Side-chain replacements in a minibinder against TusD

The binder covers a surface of the sulfurtransferase complex subunit TusD, from Pseudomonadota, where the target's C-terminal strand lies beside a helix. This surface offers backbone groups for hydrogen bonding, along with hydrophobic, polar and charged side chains.

Target sequence: MRFAIQINSSPNQSNSGYSAYRFINAAIAQGHEVFRVFFYHEGIYHAFKHNTPPDDELQLTACWSKLAISHRIDLLVCISAAQRRGLLYADEAERQGKQGNDLADGFRIGGLGQWLEALIEADRVIVFG

Starting binder, 63 residues: NDPALAKTVYLHAEKPLDDELIDLIIEALEALYAGDIPKARRVLAKVLRIAREKYGPGSIRFQ

This is the structural model for those sequences.
Amino acid sequence: MRFAIQINSSPNQSNSGYSAYRFINAAIAQGHEVFRVFFYHEGIYHAFKHNTPPDDELQLTACWSKLAISHRIDLLVCISAAQRRGLLYADEAERQGKQGNDLADGFRIGGLGQWLEALIEADRVIVFG
Amino acid sequence: NDPALAKTVYLHAEKPLDDELIDLIIEALEALYAGDIPKARRVLAKVLRIAREKYGPGSIRFQ
């Protein structure tokens, strides 16, 4: 099966992102494909590269980056959600005369149109709330 | 109804899913993909029973 995943909750307020991460690893190990993960609403904070938990805690953002690079998973961060919540990506930083980029490696900005394409292409869509 | 919503599963879990529950959820989704509705229902019922035993009623919901 080909899966697309949506994540709507912040890593700081919900275990949904961690459950999604573990689901994706299990699905790939069992011979399925996960081709896109859409981070929507507060879910965009999974992509925040300044998430640096203590060394004895799960480094979930880094885990997402490694997973996406290793398995060529498209990690799509909702552009409008990022703008509303002040997650500053490189193009927006330049337009605003600011420095920096809040996106961790392996994540990219995209819109609901690219998410709609995934909904059409996928065999199953799983929304982690 | 929207065909994209027909293939969409909303998963609400208060606690992190463990490996057993994840494997069973994937098995149920495989059964659905194969058109084996009776198997998919049996496996999903097992997911809900195990989640209830470990975490209490309503700990996992599917929509």
């Amino acid at each position: 099966m080909r899966f697309a995943i949506q994540i709507n909750s912040s890593p700081n307020q919900s275990n949904s992102g961690y459950s999604a991460y573990r689901f994706i690893n299990a699905a790939i190990a069992q011979g399925h494909e996960v081709f896109r993960v859409f981070f929507y609403h507060e879910g965009i904070y999974h992509a925040f590269k300044h998430n640096t938990p203590p060394d004895d805690e799960l480094q979930l953002t880094a885990c997402w980056s490694k997973l996406a690079i290793s398995h060529r998973i498209d990690l799509l961060v909702c552009i409008s959600a990022a703008q509303r919540r002040g997650l500053l990506y490189a193009d927006e930083a330049e337009r605003q005369g600011k420095q920096g980029n809040d996106l961790a490696d392996g994540f990219r900005i995209g819109g609901l149109g690219q998410w709609l394409e995934a909904l059409i292409e996928a065999d199953r869509v799983i929304v982690f709330g | 109804n929207d065909p994209a919503l027909a293939k969409t599963v909303y998963l609400h879990a208060e606690k992190p899913l463990d490996d057993e529950l994840i494997d069973l959820i994937i098995e149920a989704l495989e059964a659905l993909y194969a058109g084996d509705i009776p198997k998919a229902r049996r496996v999903l019922a097992k997911v809900l029973r195990i989640a209830r035993e470990k975490y209490g009623p309503g700990s996992i919901r599917f929509q």

All structures and outcomes here are computed rather than measured, with each effect judged by comparing predicted interfaces. Each design is made from the best one so far, called the reference, and compared with it. The starting binder is the first reference, and replacements are always in the binder.

1. Binder strand residue T8 rests against target V125, and I26, in the first helix, lies against target F23, A26, A27 and Q30. What does T8→L + I26→T do? Result: Predicted binding is much weaker, and the binder cannot be placed with confidence. A small polar threonine probably suits the largely hydrophobic patch poorly, although the effects of the two replacements cannot be separated.

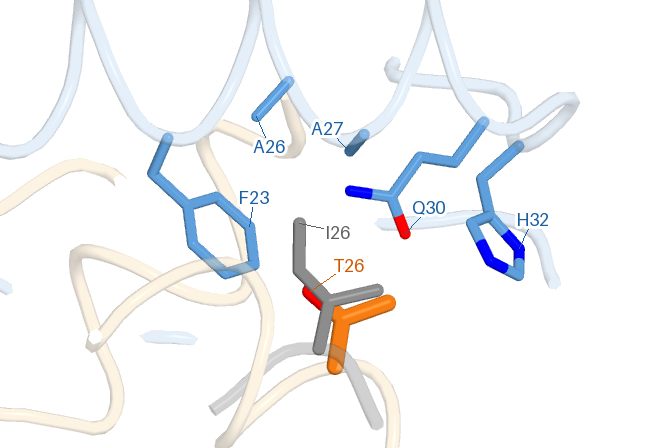
I26→T overlaid on the reference pose near target F23, A26, A27, Q30 and H32, with the old side chain gray, the new one orange and target residues blue. Only one of the repeated predictions is pictured each time, with dashes for its possible hydrogen bonds; the text follows the consensus of the predictions, so the two can differ.

2. How does I26→Q fare alone, replacing the isoleucine that meets target F23, A26, A27 and Q30? Result: The replacement is computed to be unfavorable, with no reliable binding position. Glutamine is long enough to reach the target helix, but its polar amide is likely a poor substitute for a branched hydrocarbon.

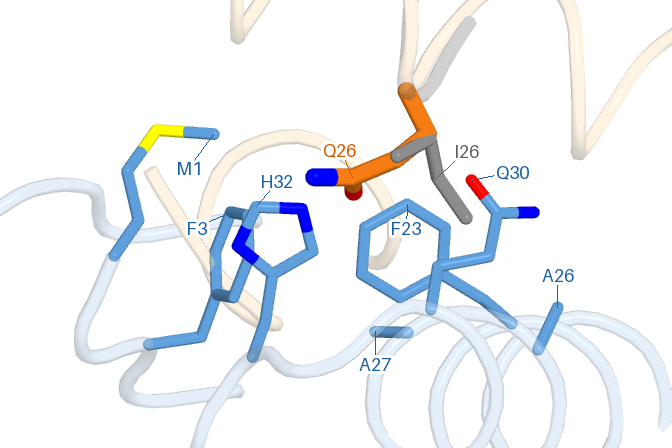
I26→Q overlaid on the reference pose, with target residues including F23, A26, A27 and Q30.

3. Binder loop residue P16 contacts target N15, while I25, in the first helix, only grazes target F23. What follows from P16→M + I25→F? Result: Predicted binding is greatly reduced, and the arrangement of the complex becomes uncertain. Losing proline may loosen the loop, or the bulky phenylalanine may crowd its neighbors.

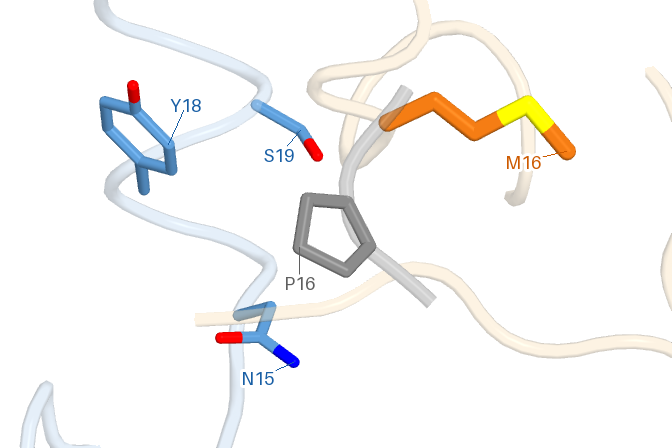
P16→M overlaid on the reference pose beside target N15, Y18 and S19.

4. In the same loop, L17 sits against target S19 and hydrogen bonds through its backbone to S19 and R22, while binder D18 brushes that arginine. What is the effect of L17→E + D18→T? Result: The predicted effect is strongly negative, and no dependable pose emerges. Glutamate might seem a good partner for a nearby arginine, but the leucine may be needed to hold the loop backbone in its bonding position. The loss of D18 could also contribute.

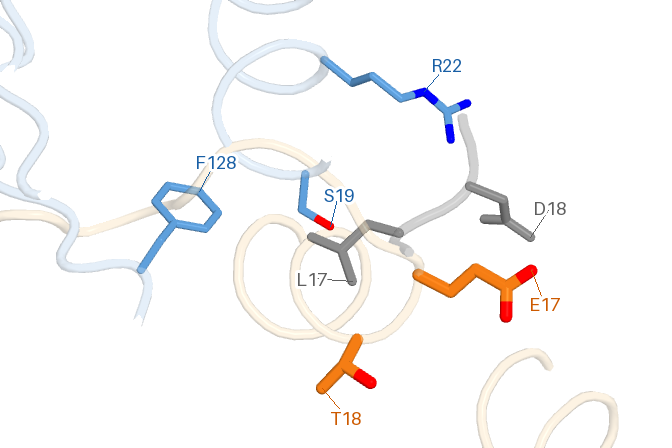
L17→E + D18→T overlaid on the reference pose near target S19, R22 and F128.

5. Y10, in the binder strand, lies against target V127. Does Y10→K alter predicted binding? Result: Predicted binding is essentially unchanged, and the reference keeps tyrosine. Lysine also rests on V127, suggesting that its long hydrocarbon stem can stand in for the aromatic ring.

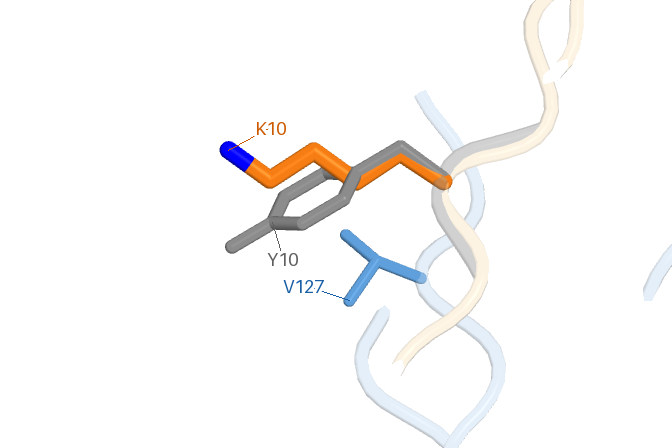
Y10→K beside target V127.

6. Binder L17 meets target S19 and R22, and binder I26 covers the patch around target F23 and A27. What happens with L17→V + I26→A? Result: This pair is computed to be highly unfavorable, leaving the binder without a well-defined position. Both new residues are nonpolar but smaller, so size and shape probably matter at one or both sites.

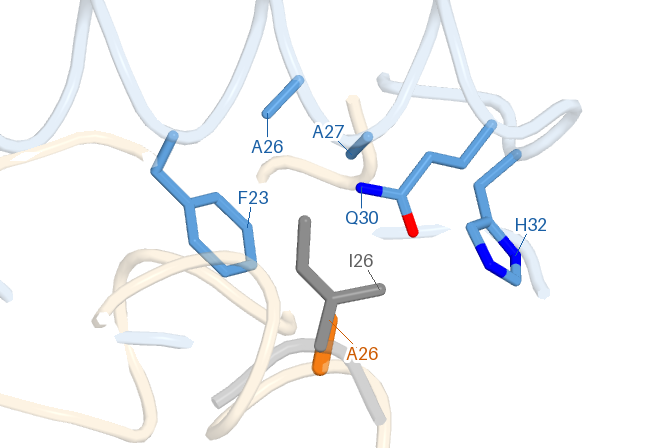
I26→A overlaid on the reference pose with target F23, A26, A27, Q30 and H32.

7. E30, in the binder's first helix, touches target M1 and H32 and hydrogen bonds to the histidine. How does E30→W compare? Result: Predicted binding is weaker, and the new contacts cannot be assigned reliably. Tryptophan lacks the hydrogen-bond-accepting carboxylate of glutamate, and its large ring may be hard to fit here.

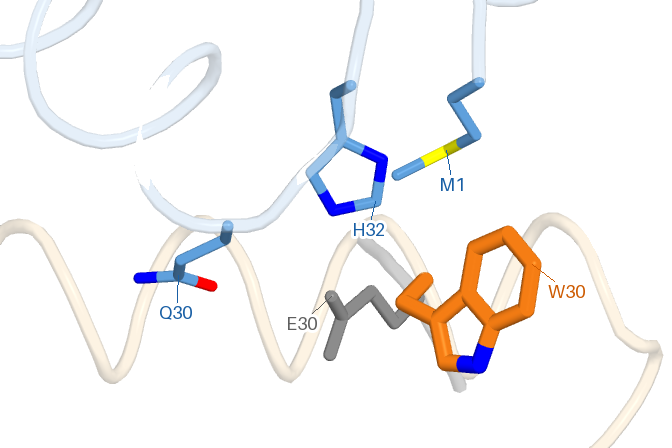
E30→W near target M1, Q30 and H32.

8. Binder helix residue I25 makes only glancing contact with target F23. What does I25→K do? Result: Predicted binding is sharply reduced, with no trustworthy placement of the binder. So slight a contact does not explain the loss. Isoleucine may instead support the binder's own hydrophobic core, where a charge would be costly.

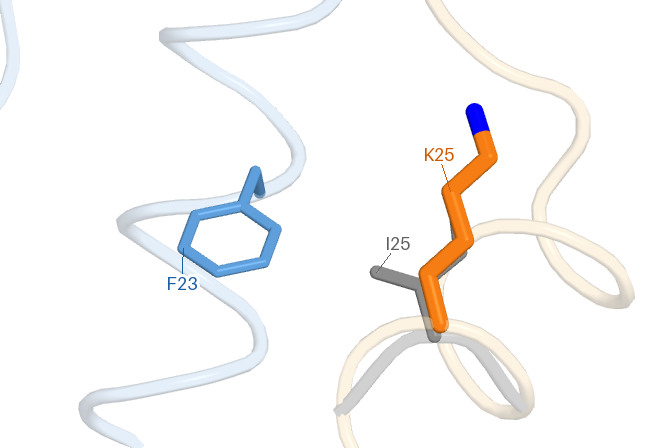
I25→K overlaid on the reference pose beside target F23.

9. Near the end of the first helix, binder Y33 leans on target M1 and D123. What comes of Y33→L? Result: The predicted effect is negative, and the docking is uncertain. One possible reason is that a purely nonpolar side chain has little to offer a site bordered by the charged target residues D123 and R124.

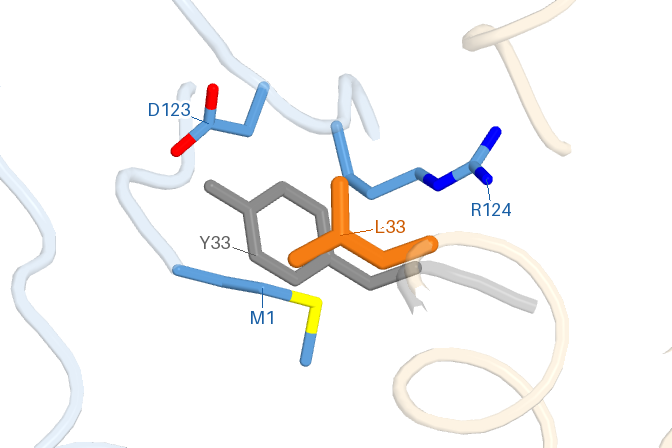
Y33→L with target M1, D123 and R124.

10. Binder Y10 contacts target V127 and sits between V9 and L11, whose backbones pair with the target strand. What is the effect of Y10→P? Result: Predicted binding is far weaker, and no convincing complex forms in the prediction. Since lysine is tolerated here, the likely cause lies in the backbone: proline lacks an amide hydrogen and tends to distort a strand.

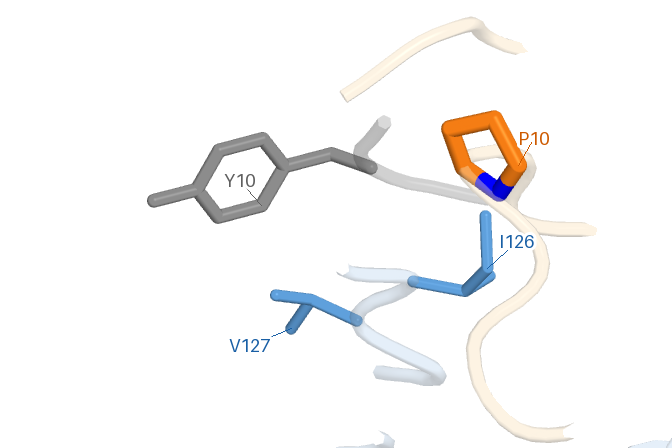
Y10→P overlaid on the reference pose beside target I126 and V127.

11. Binder strand residue L11 rests on target F128 and forms backbone hydrogen bonds with V127 and G129, while binder Y33 touches target M1 and D123. How does L11→I + Y33→E fare? Result: Predicted binding is improved, and this design becomes the reference. I11 contacts target I126 as well as F128, keeping the backbone bond to V127 but not the one to G129. E33 still touches M1, although it brings a like charge near D123, and binder K7 gains contact with target V125. The strand preference and broader packing of isoleucine may help, but neither replacement can be credited alone.

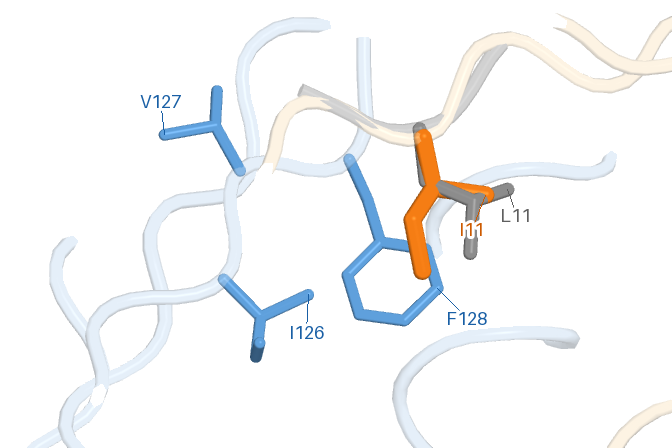
L11→I with target I126, V127 and F128.

12. Binder L17 lies against target S19, with its backbone bonded to S19 and R22. What does L17→N do to the new reference? Result: The replacement is computed to be very unfavorable, and the binder's position is unresolved. Asparagine has the same backbone groups, so the leucine side chain itself appears important, perhaps as a hydrophobic anchor for the loop. That reading also fits the designs containing glutamate or valine here.

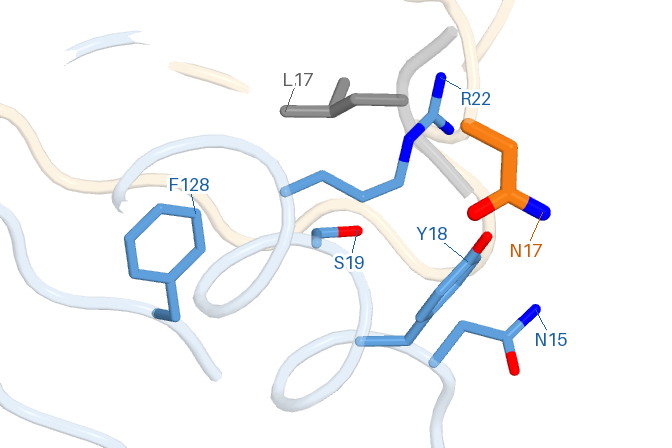
L17→N among target N15, Y18, S19, R22 and F128.

13. Binder I11 contacts target I126 and F128, and L29, in the first helix, meets target F3, F23 and I126 in the starting complex. What follows from I11→L + L29→R? Result: The predicted effect is strongly negative, with no pose firm enough to interpret. Leucine at position 11 is compatible with the starting interface, so suspicion falls mainly on the arginine, which would push a charge into a hydrophobic cluster. It is not tested alone, however.

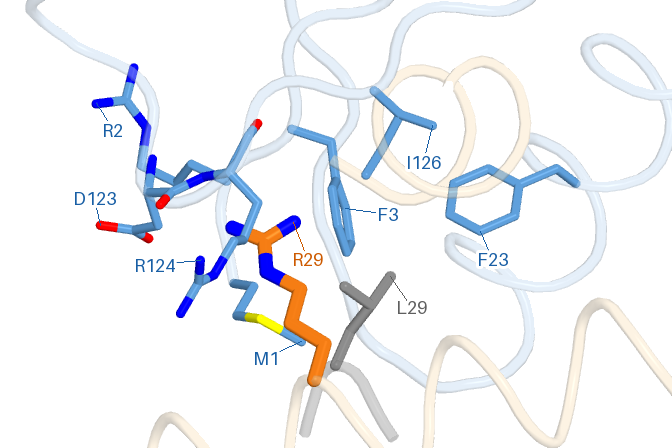
L29→R overlaid on the reference pose, with target residues including M1, F3, F23, R124 and I126.

14. D23, in the binder's first helix, hydrogen bonds to target Q30. How does D23→N compare? Result: Predicted binding stays about the same, and the reference retains aspartate. Asparagine also bonds to Q30, which suggests that this contact does not depend on a negative charge.

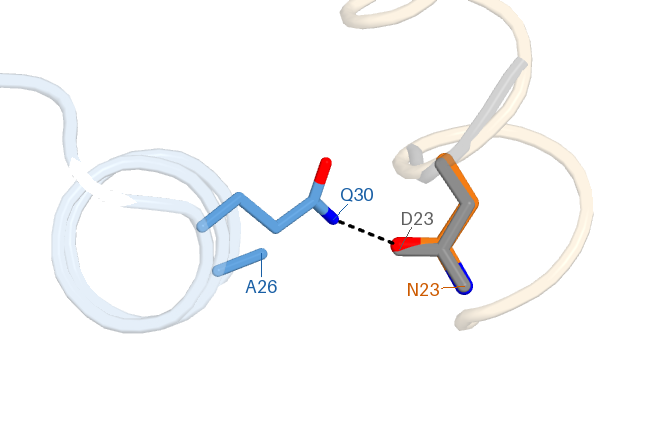
D23→N near target A26 and Q30.

15. Binder D23 bonds to target Q30, while binder E33 touches target M1 and lies close to D123. What happens with D23→E + E33→D? Result: Predicted binding is reduced. E23 loses the hydrogen bond and only skims Q30. D33 keeps contact with M1 without the close approach to D123, and binder L29 gains contact with target R124. Both charges are conserved, so side-chain length probably matters, with the lost bond a plausible but unproven cause.

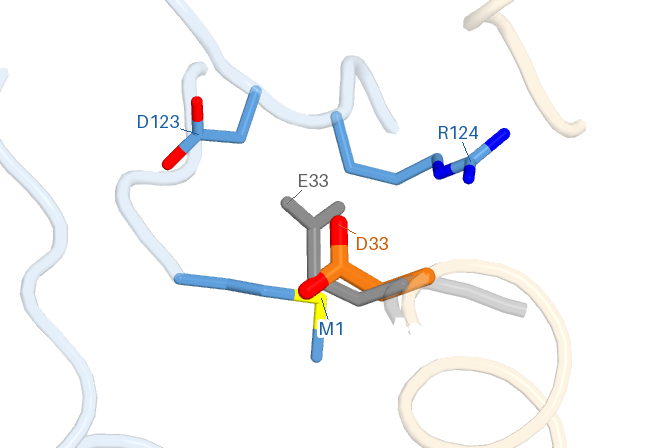
E33→D with target M1, D123 and R124.

16. K54, in the binder's second helix, has no consistent contact with the target. What is the effect of K54→D? Result: Predicted binding is much stronger, and D54 joins I11 and E33 in the reference. The aspartate makes no lasting target contact either, but the interface shifts elsewhere. Binder I11 gains a backbone bond with target G129, the backbone of binder E14 bonds to target N15, and binder L29 meets target R124. Meanwhile, binder A4 leaves target L119, and binder K7 loses its bond to target I120 and its packing against V125. No direct contact explains the gain; the charge reversal may act through the binder's fold or its overall electrostatics.

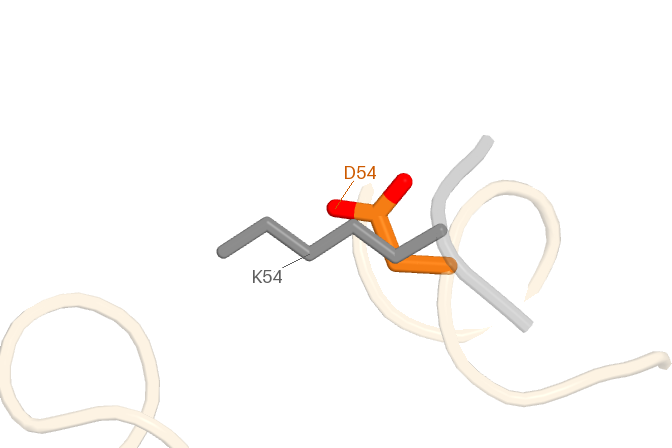
K54→D with the previous binder overlaid on the new pose and no target residue close enough to be drawn.

17. Binder I11 lies against target I126 and F128 and pairs with V127 and G129, while binder I26 covers target F23, A26, A27 and Q30. What does I11→S + I26→K do? Result: The combination is computed to be highly unfavorable, and the binder finds no clear placement. Serine removes hydrophobic bulk and lysine brings charge to a mostly nonpolar patch, so either could be responsible.

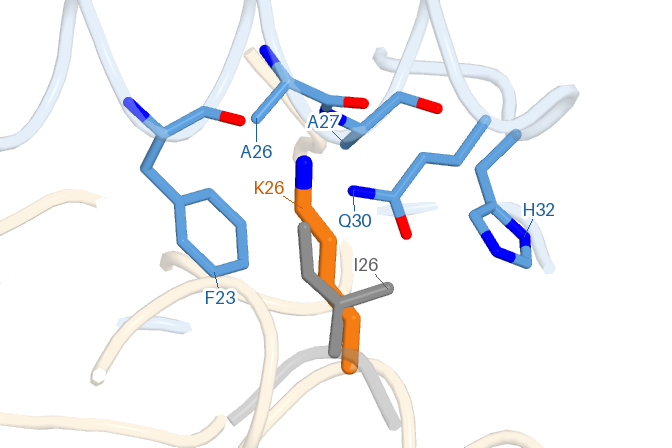
I26→K overlaid on the reference pose near target F23, A26, A27, Q30 and H32.

18. In the current reference, binder helix residue L32 only brushes target R124. How does L32→A fare? Result: The predicted effect is positive, and the replacement is kept. Alanine touches R124 just as lightly, so the contacts do not account for the gain. Its small size or strong helix preference may help.

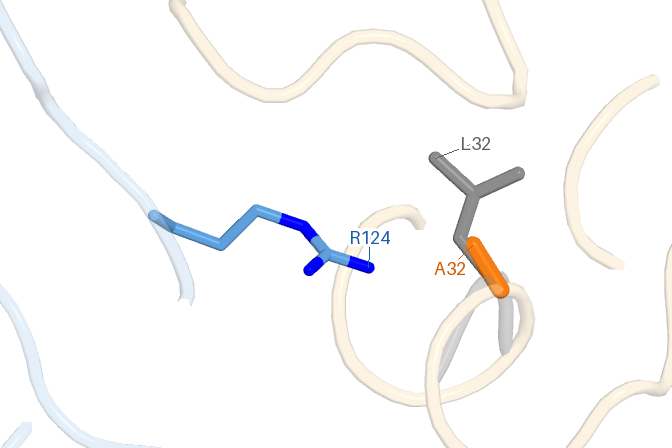
L32→A beside target R124.

The best design overall is design 18, which carries L11→I + L32→A + Y33→E + K54→D. Its predicted binding is much stronger than that of the starting binder, and its interface is modelled with confidence. In this complex, binder E33 forms a salt bridge with target R124 while remaining near D123, and binder L29 rests against target M1, F3 and R124.

Final sequence: NDPALAKTVYIHAEKPLDDELIDLIIEALEAAEAGDIPKARRVLAKVLRIAREDYGPGSIRFQ

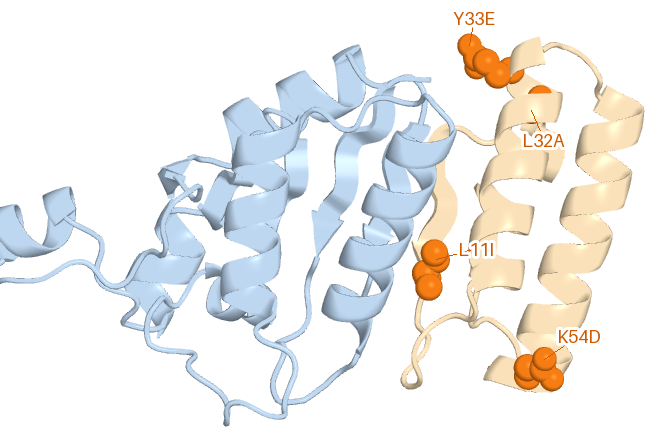
The whole final complex, with the target pale blue, the binder pale orange and the side chains that differ from the start as orange spheres.

The predictions favor a binder whose strand, from K7 to position 11, pairs with the backbone of target V125, V127 and G129. Position 10 accepts tyrosine or lysine, and position 11 suits a branched hydrophobic residue against target I126 and F128, with isoleucine in the best design. In the following loop, leucine is preferred at position 17, where the backbone bonds to target S19 and R22.

Along the binder's first helix, the favored pattern is hydrophobic I22, I26 and L29 over the surface around target F23 and F3, with isoleucine kept at position 25. Polar partners flank them: binder D19 for target R22, aspartate or asparagine at position 23 for target Q30, binder E30 for target H32, and binder E33 for target R124. Alanine at position 32 and aspartate at position 54 are also favored, despite little or no direct contact. The predictions argue against proline within the strand, polar or charged residues at positions 17, 25 and 26, tryptophan at 30, leucine at 33 and, less certainly, arginine at 29.